Engineer: How does a small helical protein grip a surface made mostly of loops, where greasy rings and branched side chains sit beside exposed acids? It has to cover the former without stranding the latter. The target is amicyanin from Actinomycetes, and the binder is a 64-residue minibinder.

Target sequence: MAVGAAMLALTACSPAVSTPGPTTSMPSMSMPTTSQSTSDQPVATNTVSIKNFAFDPAVITVKVGTTVTWTNADQDPHTVTSDGKSGPLNSKPFNQGDTFQYTFTQAGTFSYLCTIHPFMTATVTVTP

Starting binder: SSDDEDEEIERMVRRFVKTVKEFGFDGRTKRRLIKSFLRQIRRAYERNPERYRELKERLERELS

A model of the two together, with the target as the first chain:
């Protein structure tokens, strides 16, 4: 983009200016050695869609105080349940079109899964 | 290690059983979810079909 102007480019799509370049990091494999090459970097978002028996995105990051919303787009019921230890996520099964929400008040890494389909796993990283 | 994998599968089974018992799915839905669950863990036991069968029988017994 022409930048100077760009600064903003105003390219005009402004509201969510958090354009944290998600990496493109993809080659990923031999893992670039630079720090920016974490191709598995969490996606910065507060919404997760459940479809095709998967959490999408499976790895997200939010800041403390964020409410995350899971929406079930699958025909099967699903849960959002903390993995194994004592963790804060404990939804009841919810059906297609329904949502589950949780507000994270503590920083940390929170792994979770669907207890009906336990291979469906995911993670929320919460930063201060 | 395979010991860790067995432990993980056992936790998955316990969570599945607990969820199905507590939520009270109707019988048709329950059977569909059991079939789906078993299909998904079948890959973990591709080389040990007897273990898979034992698990299947256990699930059917506990959730019948």

Analyst: All the structures and binding changes here are a model's predictions, not observations. The binder presents two helices and the loop between them to a patch that includes target Pro77, Pro93, Ile116, Pro118 and Phe119, flanked by Asp76 and Asp83.

Engineer: Binder Phe37, in the second helix, rests on target Pro118. Does Phe37Leu reduce the hold on the target?

Analyst: No, the predicted hold is about the same. Leucine still meets Pro118, although binder Leu33 loses target Pro77. An aromatic ring seems dispensable if another hydrophobic group replaces it. The starting design remains the running best.

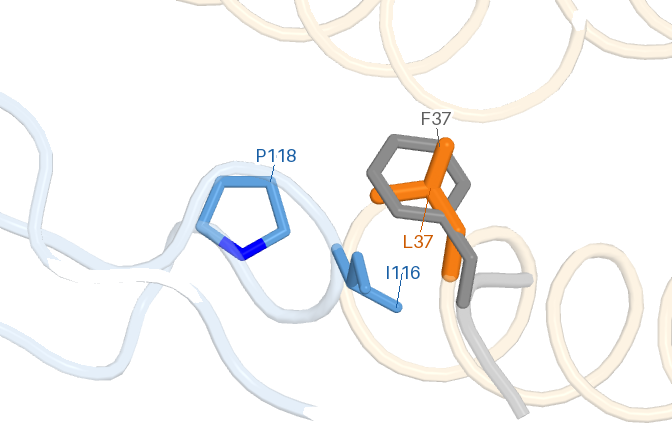
Phe37Leu beside target Ile116 and Pro118, with the old side chain gray, the new one orange and target residues blue. In every panel, a dashed line is a polar contact in that particular model; the text follows the consensus of the predictions, so the two can differ.

Engineer: In the first helix, Met12 touches target Pro118 and Phe16 touches Ile116; in the second, Gln40 meets target His117 and Phe119. Will Met12Ser/Phe16Tyr/Gln40Pro let the binder engage more strongly?

Analyst: No, less strongly, by prediction, so it is dropped. Ser12 and Tyr16 keep the same partners, Pro40 retains only Phe119, and binder Phe25 gains target Ile116. Serine offers less nonpolar surface than methionine, which may matter, but the mutations can't be judged separately.

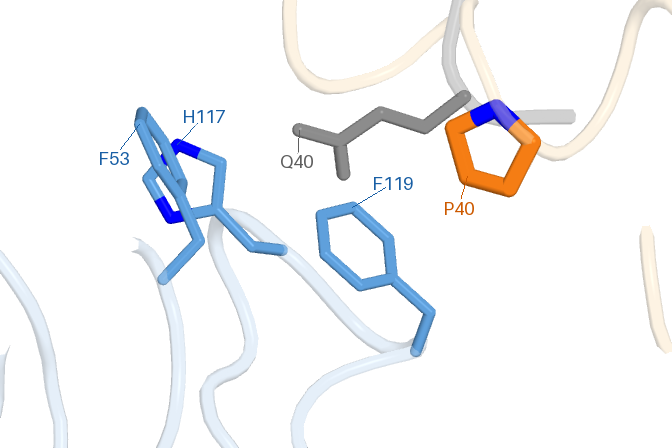
Gln40Pro with target Phe53, His117 and Phe119.

Engineer: Gln40 therefore still lies against target His117 and Phe119. Is Gln40Glu worth synthesizing for tighter binding?

Analyst: Probably not; computed binding looks unchanged, and glutamine stays. Glu40 keeps Phe119 but loses His117, while binder Arg15 gains a hydrogen bond to the backbone of target Asp83. The similarly shaped side chain may cover Phe119 equally well.

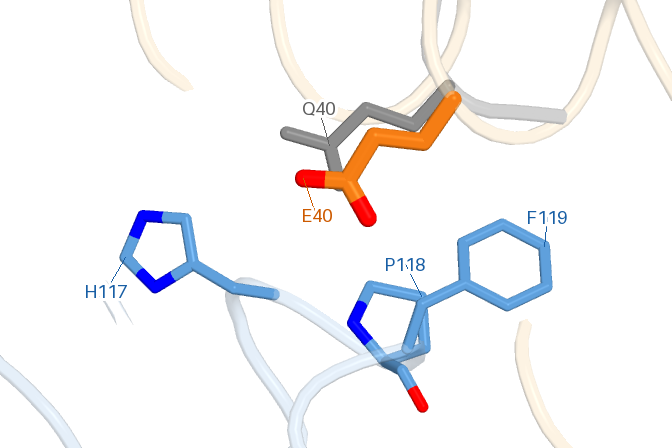
Gln40Glu near target His117, Pro118 and Phe119, with the old binder overlaid on the new pose.

Engineer: Take the same glutamine, with the same partners. Say whether Gln40Ala raises binding.

Analyst: It doesn't; it lowers predicted binding and is set aside. Ala40 touches only target Phe119. Glutamate also gave up His117 without penalty, so the likelier explanation is that a methyl group covers too little of the ring.

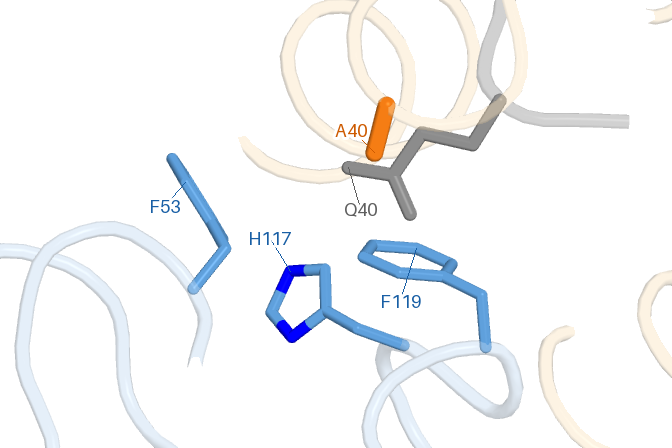
Gln40Ala with target Phe53, His117 and Phe119.

Engineer: Arg15, in the first helix, forms a salt bridge with target Asp83 and touches Thr115. In the second, Arg32 pairs with target Asp76 and Phe37 contacts Pro118. Against the running best, does Arg15Phe/Arg32Lys/Phe37Arg improve binding?

Analyst: No, predicted binding declines sharply, and the variant is discarded. There is no reliable pose to read contacts from. Disturbing both acid partners while putting a charge on the hydrophobic patch could be too much at once.

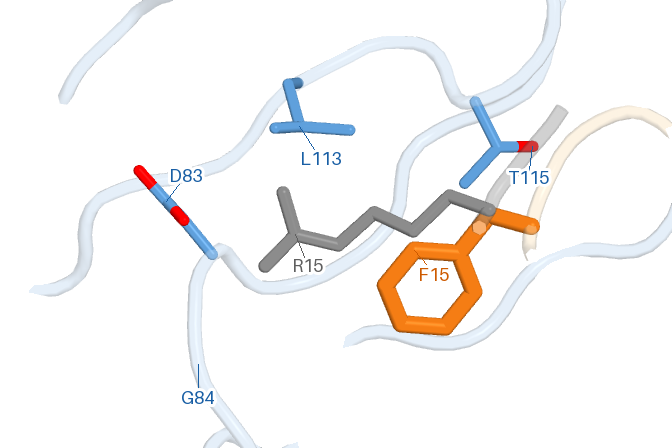
Arg15Phe near target Asp83, Gly84, Leu113 and Thr115.

Engineer: Besides Arg15 at target Asp83, there is Thr19, which hydrogen-bonds to target Thr115 and touches Ile116, and loop residue Phe25, against target Pro77 and Pro93. What's the likely effect of Arg15His/Thr19Asp/Phe25Leu?

Analyst: Likely a large loss in binding, so none is kept. Again the complex can't be modelled confidently. Aspartate could be costly to bury beside Ile116, and leucine may not span the prolines, but neither is tested alone.

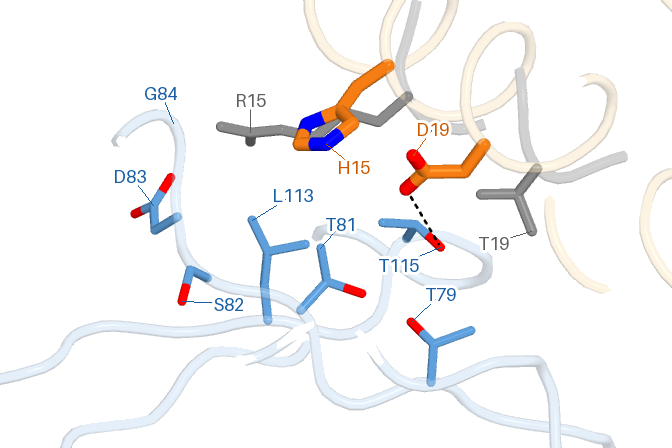
Thr19Asp and Arg15His near target Thr79, Asp83, Leu113 and Thr115.

Engineer: Phe16, in the first helix, leans on target Ile116. Does Phe16His weaken the hold?

Analyst: No, the predicted hold becomes much firmer, and this is now the running best. His16 hydrogen-bonds to the backbone of target Ile116, its own backbone bonds to that of target Thr115, and binder Phe25 reaches Ile116. A smaller, polar ring plausibly satisfies the exposed loop backbone while Phe25 supplies the hydrophobic cover.

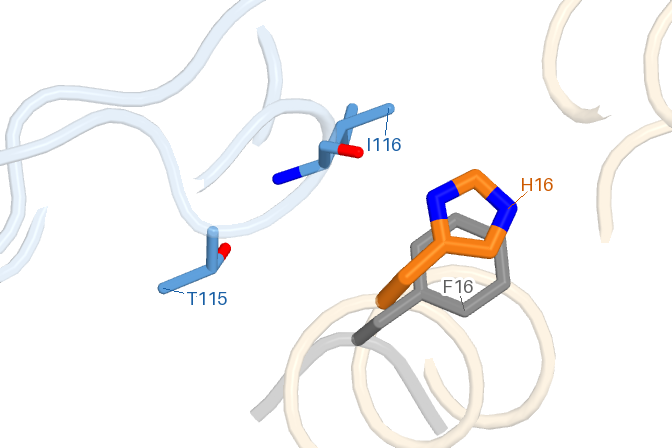
Phe16His with target Thr115 and Ile116.

Engineer: Arg32 still makes its salt bridge to target Asp76. Will Arg32Ala let this new design engage more strongly?

Analyst: No, far less strongly in the model, so arginine stays. Ala32 has no lasting target contact. Binder Arg15 gains target Thr115, but His16 loses its backbone bond there. The salt bridge appears to be an anchor whose removal is felt on the other helix.

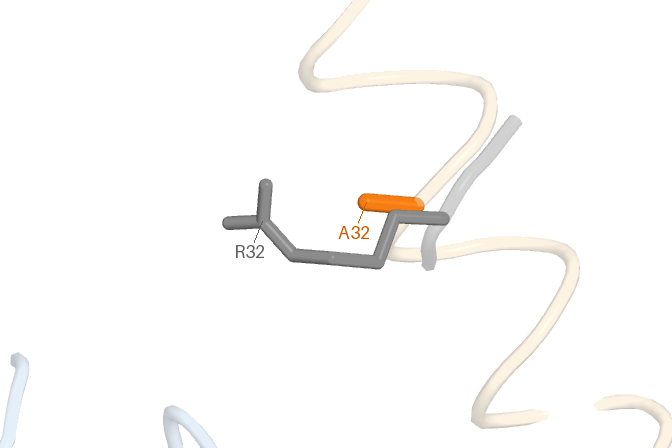
Arg32Ala, with the old binder overlaid on the new pose and no target residue close enough to draw.

Engineer: For that same partner of target Asp76, is Arg32Tyr worth synthesizing?

Analyst: No, it probably binds far worse, and it is rejected. Tyr32 touches and hydrogen-bonds to Asp76, but binder Leu33 loses that acid and His16 loses its backbone bond to target Thr115. Together with alanine, this suggests that arginine's charge matters and a neutral donor can't replace it.

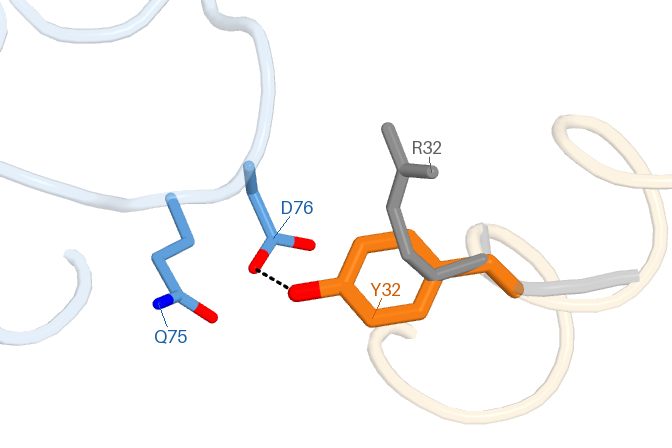
Arg32Tyr beside target Gln75 and Asp76, with the old binder overlaid on the new pose.

Engineer: Next door, Leu33 nestles among target Asp76, Pro77 and Ile116. Say whether Leu33Phe raises binding.

Analyst: It doesn't; it lowers predicted binding greatly, leaving no trustworthy pose. Leucine stays. I would infer that the space is closely fitted and can't accept a larger, rigid ring.

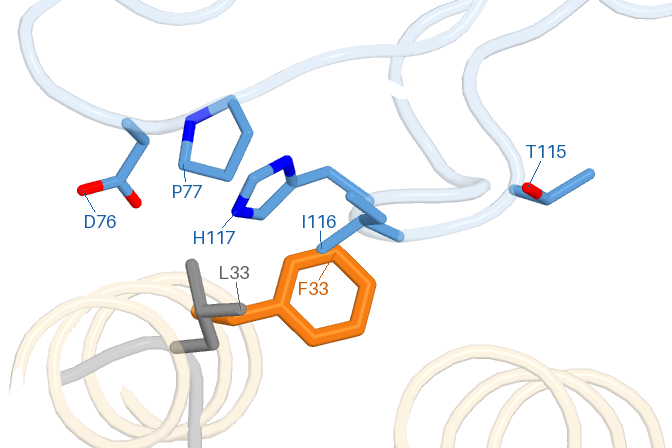
Leu33Phe, overlaid on the earlier design's pose, near target Asp76, Pro77, Thr115, Ile116 and His117.

Engineer: Phe23, late in the first helix, lies against target Lys92 and Pro93. Compared with the running best, does Phe23Tyr improve binding?

Analyst: No, predicted binding is on a par, so the running best stands. Tyr23 keeps the same partners. The ring presumably does the work, and the hydroxyl adds no evident interaction.

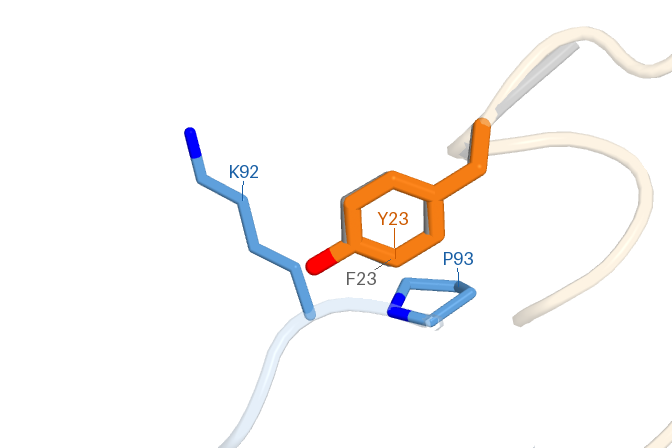
Phe23Tyr with target Lys92 and Pro93.

Engineer: Arg15 now pairs with target Asp83 and touches Pro118, and Arg32 pairs with target Asp76. Ser36, in the second helix, contacts target Phe53 and hydrogen-bonds to Asp76 and His117. What's the likely effect of Arg15His/Arg32Ala/Ser36Glu?

Analyst: Likely a large loss, with no dependable pose, and nothing carries forward. Arg32Ala was already very damaging alone, so this says little about the others. Glu36 might also repel Asp76.

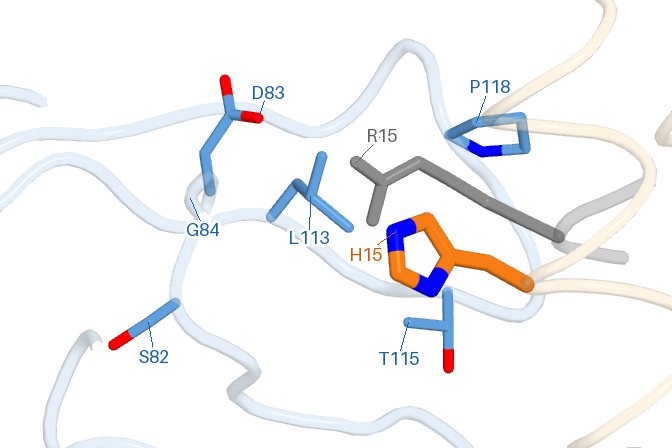
Arg15His near target Ser82, Asp83, Leu113, Thr115 and Pro118.

Engineer: In the first helix, Arg15 has those same partners, Val17 has no stable target contact, and Phe23 meets target Lys92 and Pro93. Does Arg15Ile/Val17Ile/Phe23Tyr loosen the hold?

Analyst: No, the predicted hold becomes firmer, and this becomes the running best. Ile15 sits against target Thr115 and Pro118, while binder Arg11 takes over the salt bridge to Asp83. Ile17 stays off the target, and Tyr23 keeps its partners. Binder Thr19 gains a hydrogen bond to the Thr115 backbone and loses Ile116, and His16 loses its backbone bond to Thr115. Adding nonpolar contact while keeping the acid paired may explain the gain. Still, only Phe23Tyr was tested alone, with little effect, so Ile15 and Ile17 can't be separated.

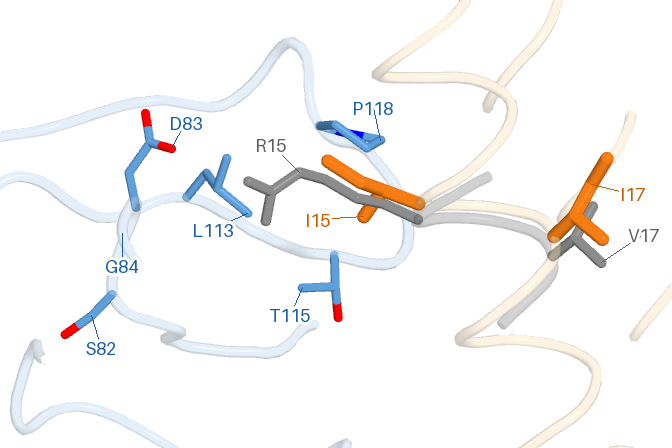
Arg15Ile and Val17Ile, with target Asp83, Leu113, Thr115 and Pro118 among the residues shown.

Engineer: In the second helix, Phe37 covers target Pro118, Arg39 grazes target Phe53, and Ile41 makes no regular contact. Will Phe37Asn/Arg39Glu/Ile41Val engage more strongly?

Analyst: No, less strongly, as modelled, and it is dropped. Asn37 only brushes target Ile116, Pro118 and Phe119, Glu39 is off the target, and Val41 reaches Phe119. Binder His16 gains Pro118 and Thr19 regains Ile116, while Tyr23 loses Lys92. Losing hydrophobic cover at position 37 is a plausible cause, though not an isolated one.

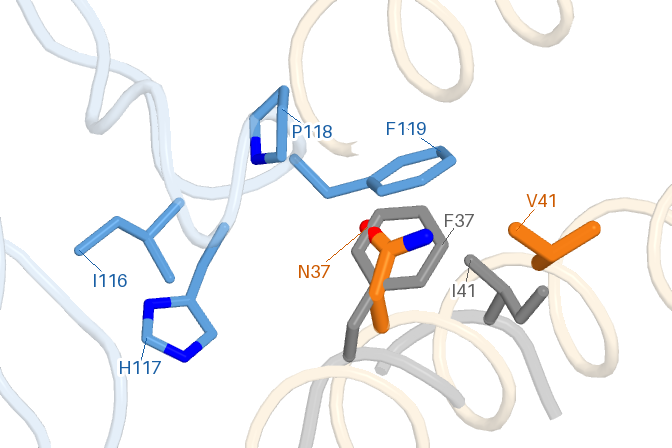
Phe37Asn and Ile41Val near target Ile116, His117, Pro118 and Phe119.

Engineer: In the running best, Gln40 touches just target Phe119. Is Gln40Pro worth synthesizing on its own?

Analyst: Yes, likely worth it: predicted binding improves, making this the running best. Pro40 meets the same Phe119, so the contacts don't explain the gain. Its ring may fit the aromatic face better than alanine or a flexible chain, although proline often strains helices. It also appeared in an unfavorable triple variant on the starting design, so a combined result needn't describe each mutation.

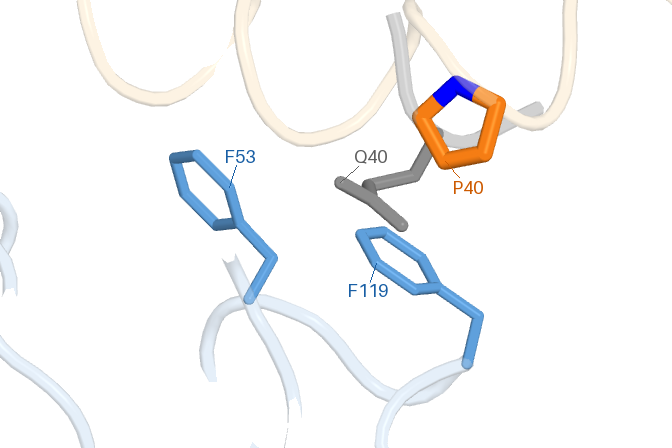
Gln40Pro with target Phe53 and Phe119.

Engineer: Asp4, early in the first helix, has no persistent target contact. Say whether Asp4Glu raises binding.

Analyst: It doesn't; predicted binding is flat, and aspartate stays. Glu4 also makes no lasting contact, so lengthening this acid probably changes little for the target.

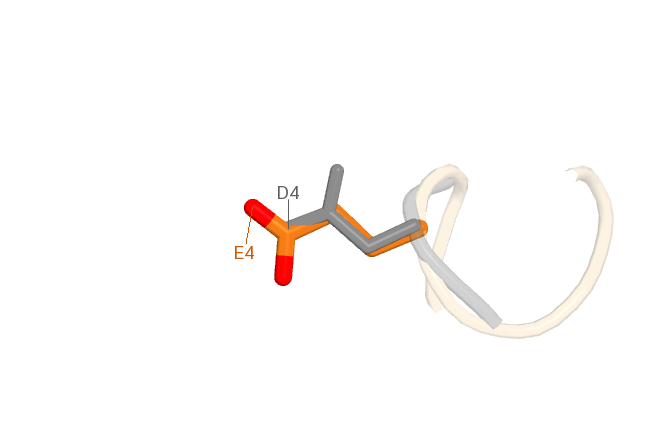
Asp4Glu, with no target residue near enough to draw.

Engineer: Glu7, on the same helix, is also clear of the target. Compared with the running best, does Glu7Arg improve binding?

Analyst: No, computed binding is on a par, so it isn't adopted. Arg7 finds no steady partner. Even reversing a charge seems to matter little away from the interface.

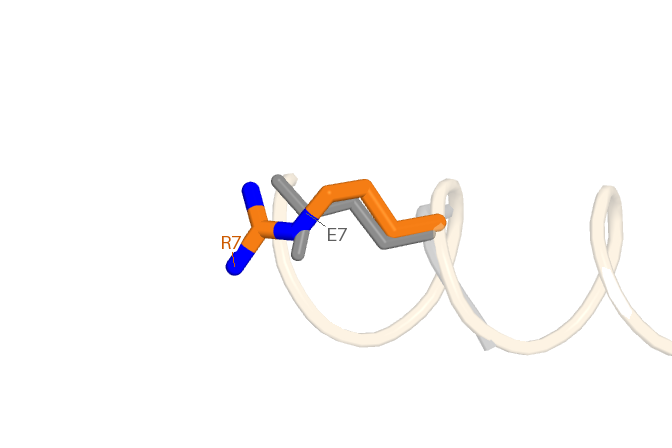
Glu7Arg, with no target residue within drawing range.

Engineer: Ser36 touches target Phe53 and hydrogen-bonds to Asp76 and His117, Phe37 lies against target His117 and Pro118, and Pro40 against Phe119. What's the likely effect of Ser36Ile/Phe37His/Pro40Val?

Analyst: Likely a large loss, and it is discarded. Ile36 touches Phe53 and Phe119 without serine's hydrogen bonds, His37 shifts to Phe119, and Val40 remains there. Elsewhere, binder His16, Thr19 and Arg32 gain contact with target Pro118, Ile116 and Asp76 respectively, while Tyr23 loses Lys92 and Leu33 loses Pro77. The missing hydrogen bonds and displaced ring may both contribute.

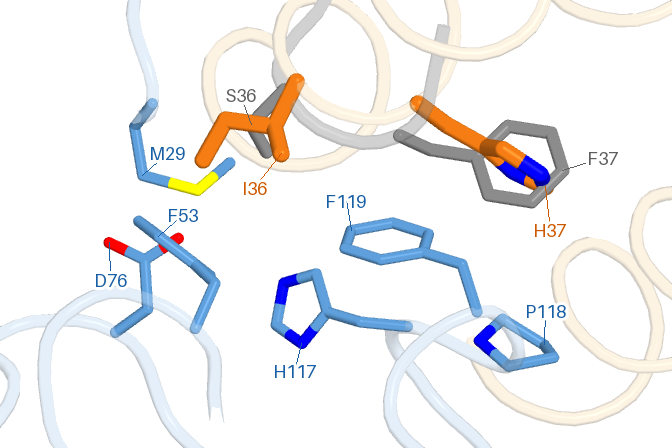
Ser36Ile and Phe37His, with the old binder overlaid on the new pose, near target Phe53, Asp76, His117, Pro118 and Phe119.

Engineer: Which design comes out best overall?

Analyst: The one carrying Arg15Ile/Phe16His/Val17Ile/Phe23Tyr/Gln40Pro. It is predicted to bind far better than the start, with a confidently modelled interface.

Final binder: SSDDEDEEIERMVRIHIKTVKEYGFDGRTKRRLIKSFLRPIRRAYERNPERYRELKERLERELS

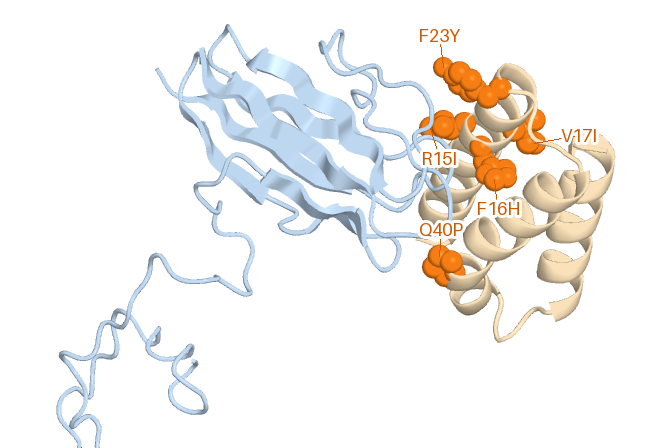
The whole final complex, with the target pale blue, the binder pale orange and side chains that differ from the start as orange spheres.

Engineer: So what does this target want from a binder?

Analyst: On the strength of single mutations, the predictions favor arginine at binder position 32 for target Asp76, leucine at 33 between Pro77 and Ile116, histidine at 16 for the Ile116 backbone, and proline at 40 against Phe119. Position 37 takes phenylalanine or leucine over Pro118, and 23 takes phenylalanine or tyrosine beside Pro93.

Less directly, they favor Ile15 with Arg11 pairing target Asp83, nonpolar cover from binder Met12 and Phe25, and small hydrogen-bonding side chains at Thr19 and Ser36. They argue against neutral replacements at 32, a bulky ring at 33, alanine at 40 and, more tentatively, polar groups at 37.